# Shaping a nanobody against FpoO

The target is F420H2 dehydrogenase subunit FpoO, or possibly one domain of it, from an unclassified member of the Candidatus Methanoperedenaceae.

Target sequence: MADCDLCGVGRPTLCPVKVHDPRVKTQYPAGTWRNLSEECLNSCYEANVSKIPSDAKKCDLCGTRDEAMYKVDVSVPTFGEPYSRAETRAICESCLAACEESYNRRQAEKEEGHHH

The starting binder is a 122-residue nanobody (VHH): QVQLVESGGGLVQAGGSLRLSCAASGRGVIIDTMGWFRQAPGKERDIVAAIEWYSGKAYYADSVKGRFTISRDNAKNTVYLQMNSLKPEDTAVYYCNAEWVLAGGTGYGRSWGQGTQVTVSS

Predicted complex (target, then binder):
């Protein structure tokens, strides 16, 4: 059980997304991993299509301040009804592209398993 | 999950060349990135070079840029490190590294080779 790096919801399985965190670029120039719930991965995929700009200065996935940011809506748990609320994250263009790669891997595996 | 086997290390004079190889094997995984790290006595293990498996995009530590070249052979699941213009400072144990995702798309991991010694004498 691990938490999604975007919404904080615990899941038994998560989808890996490789990002470029500027704080560890020297140690890991090919990137580092984040774990997203399937729900948040889907939201990032949709946001990469819609490309709605965000005024935020920092990417919520990799921490970069050097790219354009886009809004991604996520659902976070709350106490009491309705037990969740929508929140908006800011994700840079590079991380949205990385989410698309992870999304495509996940969909390809699901389609293969579904048809076989 | 993934087993890595390095080869090609040894003793060489400064200014010389070596070529390291690392063959990957395993089932149920998709290789994302392969690369090389090195560790000199009393030092931390540091990145040398990495290559994204499908795109072929390569990354290098500043200390080796222009002297080392990483490449891959997808058919043999093998990564290579061509090391030219070797310096005594390059002396270290070189470790192959692979980063991979589970075929189901819901997990990742990192595997390391056993290490191969490279010694550069002046």
């Amino acid at each position: 059980m691990a938490d999604c790096d975007l919404c904080g919801v615990g899941r038994p399985t998560l989808c890996p997304v490789k990002v470029h965190d500027p704080r560890v670029k020297t140690q890991y120039p090919a990137g580092t991993w984040r774990n997203l719930s399937e729900e948040c991965l889907n939201s990032c995929y949709e946001a990469n299509v819609s490309k709605i700009p965000s005024d935020a200065k920092k990417c919520d996935l990799c921490g970069t301040r050097d790219e354009a940011m886009y809004k991604v809506d996520v659902s976070v748990p709350t106490f009491g009804e309705p037990y969740s609320r929508a929140e908006t994250r800011a994700i840079c263009e590079s991380c949205l592209a990385a989410c698309e790669e992870s999304y495509n891997r996940r969909q390809a595996e699901k389609e293969e398993g579904h048809h076989h | 999950q993934v087993q890595l086997v390095e080869s090609g290390g040894g003793l060489v004079q400064a200014g010389g060349s070596l070529r390291l190889s690392c063959a990957a094997s395993g089932r149920g995984v998709i290789i994302d990135t392969m690369g090389w790290f090195r560790q000199a006595p009393g030092k931390e293990r540091d990145i040398v070079a990495a290559i994204e498996w499908y795109s072929g995009k390569a990354y290098y530590a500043d200390s080796v840029k222009g002297r080392f070249t990483i490449s891959r052979d997808n058919a043999k699941n093998t990564v290579y490190l061509q090391m030219n213009s070797l310096k005594p400072e390059d002396t270290a144990v070189y470790y192959c590294n692979a980063e991979w995702v589970l075929a189901g798309g819901t997990g990742y991991g990192r595997s390391w080779g056993q290490g191969t010694q490279v010694t550069v004498s002046s």

The site on the target centres on strand residues Pro16, Lys18 and Thr32 to Asn35. Around them lie loops carrying Thr13, Leu14 and Tyr28 to Gly31, and helical residues including Gln27, Ser102, Arg105, Arg106 and Glu109. Both chains are numbered sequentially, without an antibody numbering scheme.

At the outset, the binder's CDR1 residues Asp32 and Thr33 engage target Lys18, while framework Ile47 and CDR2 Tyr59 rest against target Pro29. CDR3 stretches across the target from Lys18 and Trp33, past Pro16, to Thr13 and Arg106.

Every structure and outcome here is a computed view of the interface, not an experimental finding. All substitutions are in the binder, and each variant is built on and compared with the incumbent, the best design so far.

## 1. Y108I

With Y108I, interaction with the target is predicted to be strongly disfavoured. In the starting design, CDR3 Tyr108 lies against target Pro16 and Trp33; with isoleucine there, no reliable binding arrangement emerges. Isoleucine is hydrophobic but shorter and branched, so the site probably needs the reach and flat face of a ring. The starting design remains the incumbent.

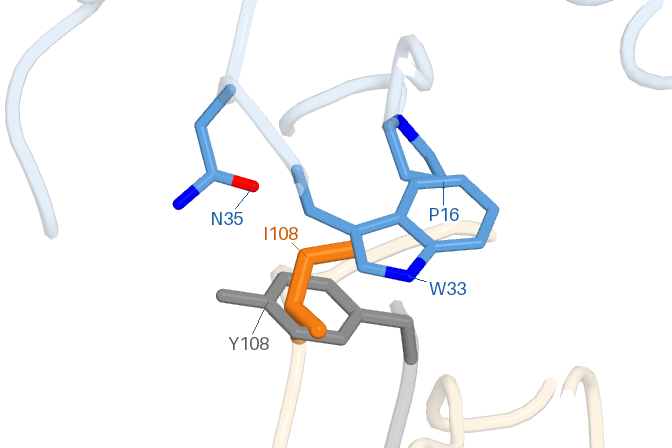
Y108I beside target Pro16, Trp33 and Asn35, with the old side chain in gray, the new one in orange and target residues in blue. Only one of the repeated predictions is pictured each time, with dashes for its possible hydrogen bonds; the discussion ignores those that don't recur across predictions.

## 2. G105W+R110E

The binder bearing G105W+R110E is predicted to stick better than the incumbent. In CDR3, Gly105 only grazes the target. Trp105 nestles among target Pro16, Trp33, Ser102, Arg105 and Arg106, and hydrogen-bonds to Ser102 and the backbone of Pro16. Its own backbone bonds to target Arg106. Binder position 110 merely brushes target Tyr28, whether it holds arginine or glutamate.

Elsewhere, binder Asp46 and the backbone of Ile47 gain hydrogen bonds to target Gln27, while Ile47 leaves target Pro29. Filling the space between strand and helix with an indole is a plausible source of the gain, but this variant cannot separate the substitutions. Both carry forward into the new incumbent.

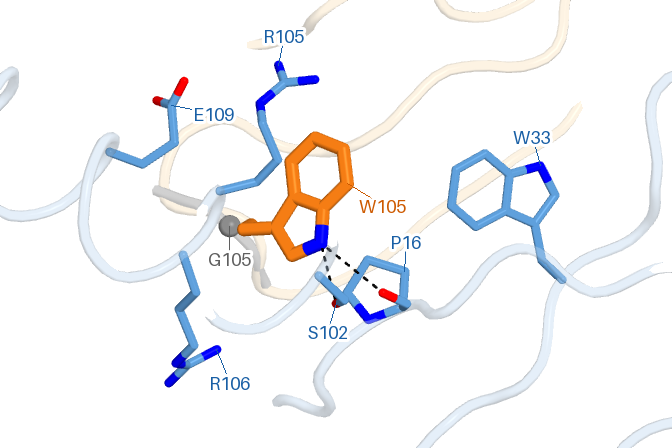
G105W with target Pro16, Trp33, Ser102, Arg105, Arg106 and Glu109.

## 3. T106N

When T106N enters the binder, predicted affinity holds about level. Asparagine keeps this CDR3 position against target Thr13, although the backbone hydrogen bond to target Leu14 disappears. Binder Thr33 loses its bond to target Lys18, while binder Tyr108 and Glu110 gain bonds to the target's Trp33 backbone and Tyr28, respectively. These shifts may cancel, and either small polar side chain appears acceptable. The incumbent keeps Thr106.

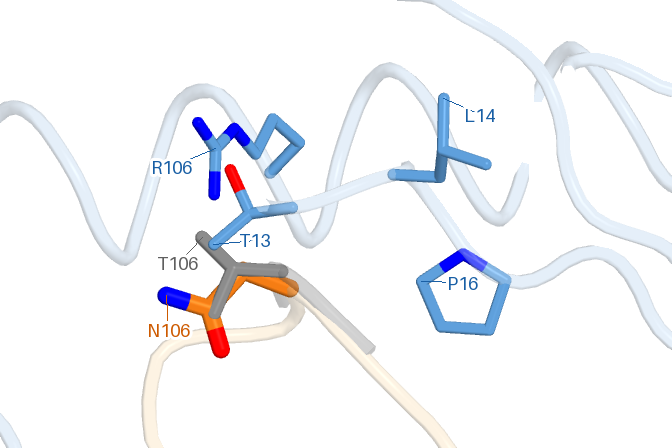
T106N with target Thr13, Leu14, Pro16 and Arg106.

## 4. V101M

Under V101M, the modelled interaction is heavily disfavoured. Methionine meets target Pro16 and Trp33 just as valine does, so the local contacts do not explain the drop. Nearby, binder Thr33 and Glu99 lose their hydrogen bonds to target Lys18 and Trp33, respectively. The longer, more flexible side chain may unsettle a part of CDR3 where compact valine fits closely. Val101 stays.

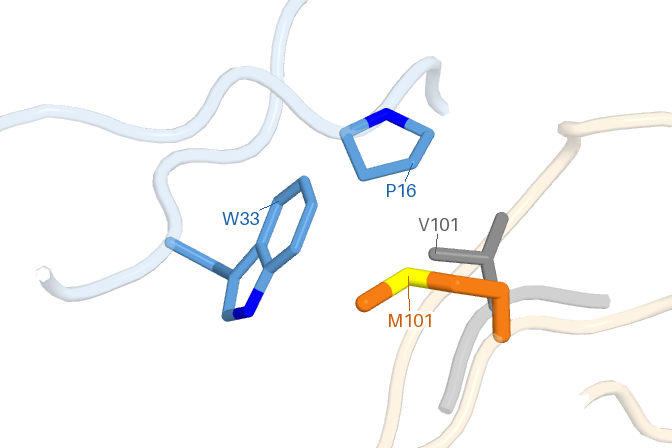
V101M with target Pro16 and Trp33.

## 5. W105G+T106S

The binder carrying W105G+T106S is expected to hold the target far less well than the incumbent. Glycine gives up the indole's packing and hydrogen bonds between target Pro16 and the Ser102 helix, and serine loses threonine's hold on target Thr13 and Leu14. The framework bonds to target Gln27 also vanish. Trimming adjacent side chains probably leaves this stretch of CDR3 with little grip, though the share of each is unknown. Neither is kept.

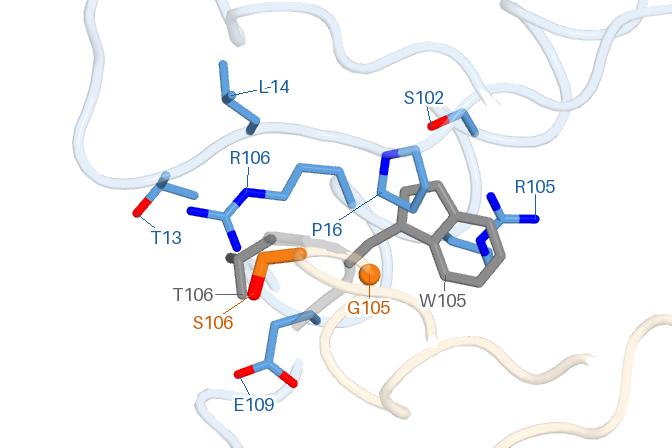
W105G+T106S with target Thr13, Leu14, Pro16, Ser102, Arg105, Arg106 and Glu109.

## 6. G107A

Introducing G107A leaves computed affinity essentially unchanged. The backbone of CDR3 Gly107 hydrogen-bonds to that of target Leu14, whereas alanine only skims target Leu14 and Pro16. A methyl group seems tolerable here, and that backbone bond appears dispensable. With nothing gained, the incumbent retains glycine.

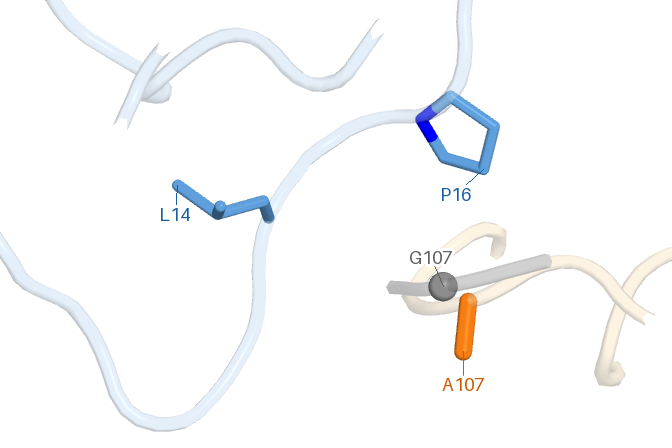
G107A with target Leu14 and Pro16.

## 7. W105M

With W105M, interaction with the target is predicted to be disfavoured. Methionine still lies against target Pro16, Ser102, Arg105 and Arg106, and the backbone bond to Arg106 survives. It misses target Trp33, however, and cannot donate hydrogen bonds to Ser102 or the Pro16 backbone. This single substitution shows that the side chain at 105 matters in the model, and suggests that a flexible hydrophobic chain replaces only part of what the indole supplies. Trp105 stays.

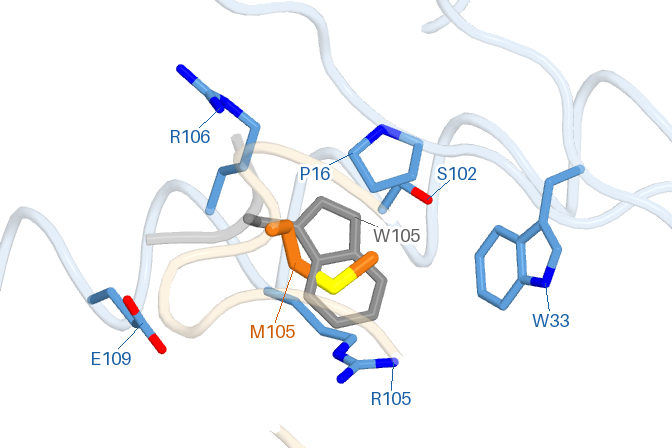
W105M with target Pro16, Trp33, Ser102, Arg105, Arg106 and Glu109.

## 8. T106K+Y108L

The binder bearing T106K+Y108L is predicted to stick far worse than the incumbent. The model cannot place it on the target with any certainty. Leucine replaces the ring that covers target Pro16, Trp33 and Asn35, while lysine brings a positive charge into the neighbourhood of target Arg106. The result echoes Y108I, but either substitution could contribute. Both are discarded.

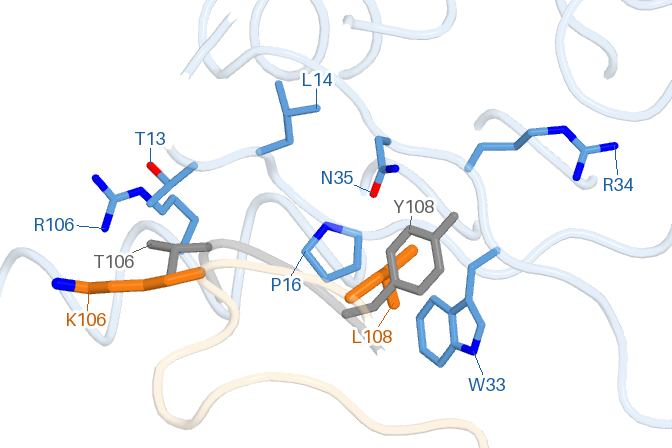
T106K+Y108L with target Thr13, Leu14, Pro16, Trp33, Arg34, Asn35 and Arg106.

## 9. W105G+E110S

When W105G+E110S is introduced, predicted affinity falls. Glycine again vacates the space beside the target helix, and serine loses even the glancing touch of Glu110 on target Tyr28. The bonds to target Gln27 go, while some starting contacts return, including binder Val101 on target Arg105 and binder Thr106 on target Arg106. That partial compensation may explain why the loss is milder than with W105G+T106S, although neither pair isolates the glycine. The incumbent stands.

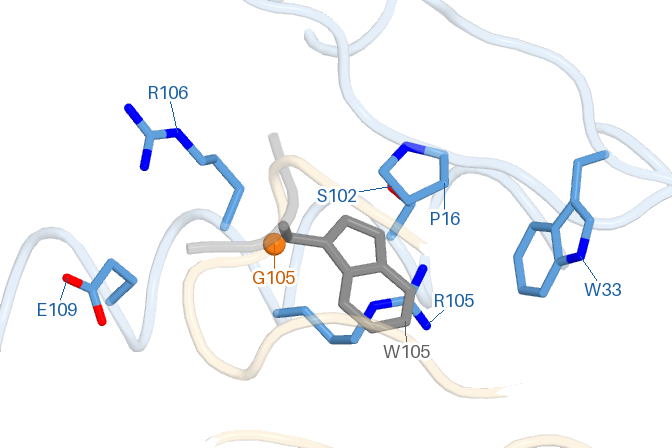
W105G with target Pro16, Trp33, Ser102, Arg105, Arg106 and Glu109.

## 10. Y59D+Y108E

Under Y59D+Y108E, the computed interaction is strongly disfavoured. No dependable complex is obtained. In the incumbent, Tyr59 covers target Pro29 and Ala30, and Tyr108 covers target Pro16, Trp33 and Asn35. Carboxylates are costly to strip of water and probably make poor partners for these largely nonpolar surfaces. Since both rings go together, the importance of Tyr59 alone remains open. Both tyrosines stay.

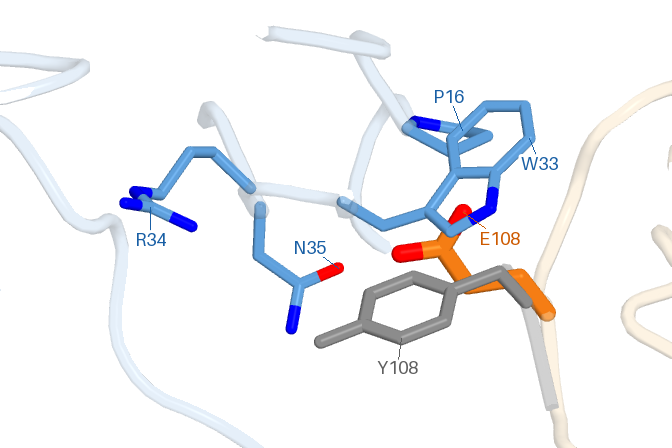
Y108E, with the variant laid onto the earlier design's pose, beside target Pro16, Trp33, Arg34 and Asn35.

## 11. T33L

The binder with T33L is expected to grip the target far more weakly than the incumbent. CDR1 Thr33 hydrogen-bonds to target Lys18; leucine instead leans on target Tyr28. Binder Phe37 and Ile47 gain packing, but Asp46 loses its bond to target Gln27, Tyr59 leaves target Ala30, and Val101 leaves target Pro16.

The missing Lys18 bond is unlikely to be the whole explanation, since T106N loses it without penalty. More probably, the bulkier side chain shifts how the binder sits. Thr33 is retained.

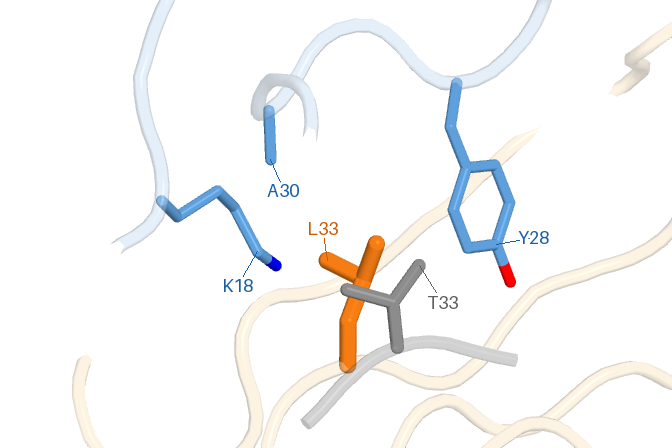
T33L with target Lys18, Tyr28 and Ala30.

## 12. W105Y+T106E

Putting W105Y+T106E into the binder lowers its predicted affinity. Tyrosine keeps the packing against target Pro16 and the helix but, like methionine, misses target Trp33 and the hydrogen bonds to Ser102 and Pro16. Glutamate loses the contacts of Thr106 with target Thr13 and Leu14, and forms no salt bridge with nearby target Arg106. A smaller ring may fill the site less completely, though the glutamate could also be responsible. Neither carries forward.

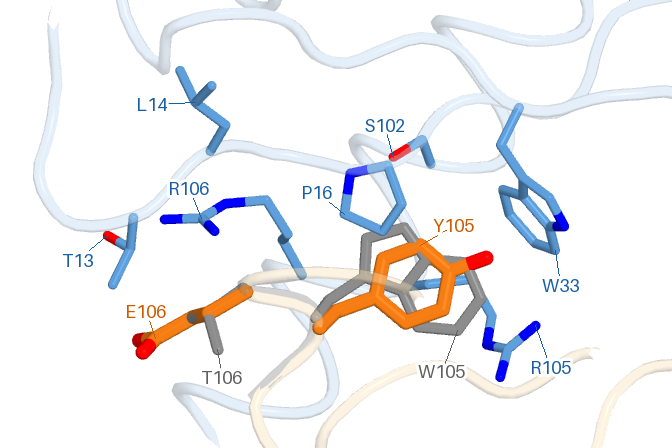
W105Y+T106E with target Thr13, Leu14, Pro16, Trp33, Ser102, Arg105 and Arg106.

## 13. W105Q

With W105Q, interaction is predicted to be sharply disfavoured. The binder's position on the target becomes uncertain. Glutamine can donate hydrogen bonds, as tryptophan does, but lacks its broad nonpolar face. The milder loss with methionine suggests that packing matters more here than hydrogen-bonding capacity alone. Even the glycine variants retain a defined complex, so a polar amide in this space may carry a cost of its own. The incumbent is unchanged.

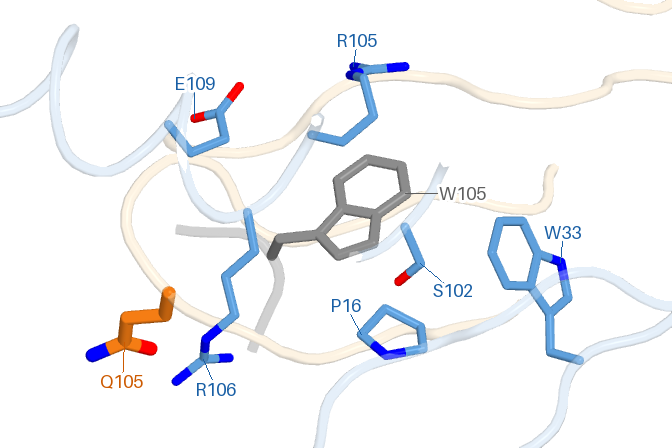
W105Q, with the variant laid onto the earlier design's pose, beside target Pro16, Trp33, Ser102, Arg105, Arg106 and Glu109.

## 14. E99Y

The binder bearing E99Y is predicted to stick far better than the incumbent. CDR3 Glu99 hydrogen-bonds to target Trp33, whereas tyrosine fits against target Tyr28, Thr32 and Trp33. Binder Trp105 gains a bond to the backbone of target Ser102, and binder Tyr108 adds a bond to the target's Trp33 backbone and packing against Arg34.

Some contacts are lost, including those with target Glu109 and the bond from binder Thr33 to target Lys18. Nevertheless, a ring seems to suit this aromatic patch much better than a partly buried charge, and it may help seat the rest of the loop. E99Y joins G105W+R110E in the new incumbent.

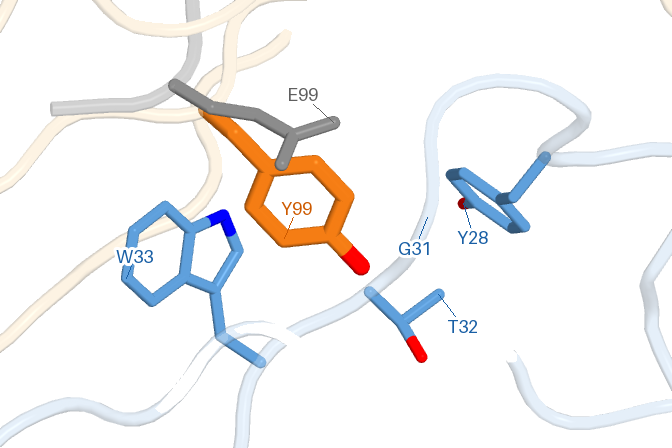
E99Y with target Tyr28, Gly31, Thr32 and Trp33.

## 15. V101F+G107F

When V101F+G107F is added, computed affinity falls steeply. Phe101 keeps valine's contacts with target Pro16 and Trp33. Phe107 preserves the backbone bond to target Leu14 and adds packing on target Ala2, Leu14 and Asn35. Yet binder Asp32 loses its salt bridge with target Lys18 and its packing on Lys18 and Trp33.

The added bulk may pry CDR1 away, outweighing the new CDR3 contacts. That would agree with V101M, but the effect of Phe107 is not isolated. Both substitutions are dropped.

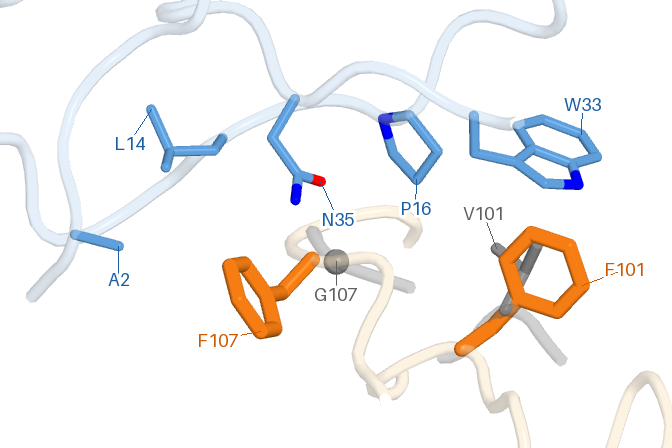
V101F+G107F with target Ala2, Leu14, Pro16, Trp33 and Asn35.

## 16. E52D+E110V

Under E52D+E110V, the modelled interaction is greatly disfavoured. CDR2 Glu52 makes only marginal contact with target Ala30, while aspartate forms a salt bridge with target Lys18. Glu110, which in this incumbent packs and hydrogen-bonds with target Tyr28, gives way to a valine with no lasting contact. Binder Tyr108 also leaves target Arg34.

Losing the Tyr28 interaction may be costly, or Asp52 may disturb the arrangement around Lys18, which already pairs with binder Asp32. The contacts do not settle which. Neither substitution is kept.

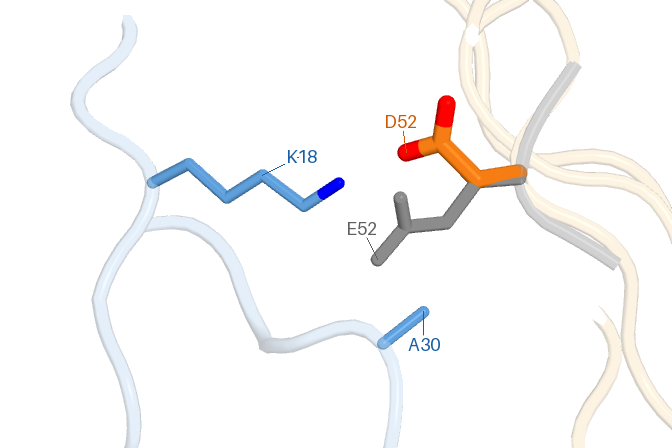
E52D with target Lys18 and Ala30.

## The resulting design

The best design overall carries E99Y+G105W+R110E. It is predicted to bind far better than the starting nanobody, and its interface is modelled with confidence.

Final sequence: QVQLVESGGGLVQAGGSLRLSCAASGRGVIIDTMGWFRQAPGKERDIVAAIEWYSGKAYYADSVKGRFTISRDNAKNTVYLQMNSLKPEDTAVYYCNAYWVLAGWTGYGESWGQGTQVTVSS

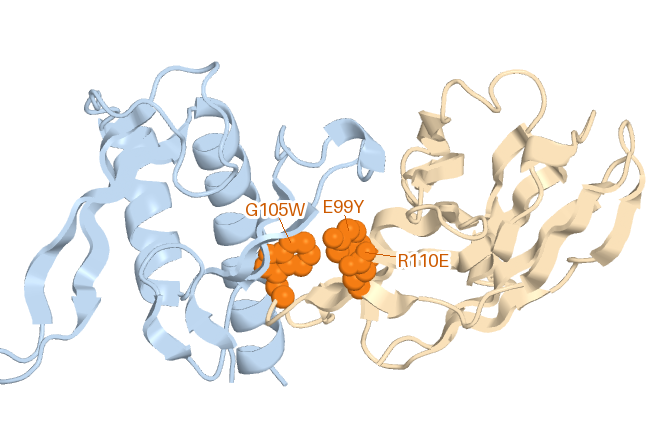
The whole final complex, with the target in pale blue, the binder in pale orange and the side chains that differ from the start as orange spheres.

## What this target wants

The predictions favour a CDR3 that surrounds target Pro16 and Trp33 with well-fitted aromatic side chains. Binder Tyr99 covers the patch formed by target Tyr28, Thr32 and Trp33. Trp105 spans the gap between target Pro16 and the Ser102 helix, combining broad packing with hydrogen bonds. Tyr108 lies along target Trp33 to Asn35. Among these rings, position 101 does best with compact valine, while 106 accepts threonine or asparagine and 107 accepts glycine or alanine.

Around this core, the favoured design keeps a small polar Thr33 and pairs Asp32 with target Lys18. Binder Tyr59 covers target Pro29 and Ala30, Glu110 meets target Tyr28, and framework Phe37, Asp46 and Ile47 engage target Gln27. Apart from Thr33, none of these supporting residues is tested alone, so their individual value is less certain.

The predictions argue against replacing the rings at 105 and 108 with aliphatic or polar side chains, and against enlarging positions 33 and 101. They also caution against judging a substitution by one new salt bridge or patch of packing, because variants with such gains can still fare much worse when contacts elsewhere give way.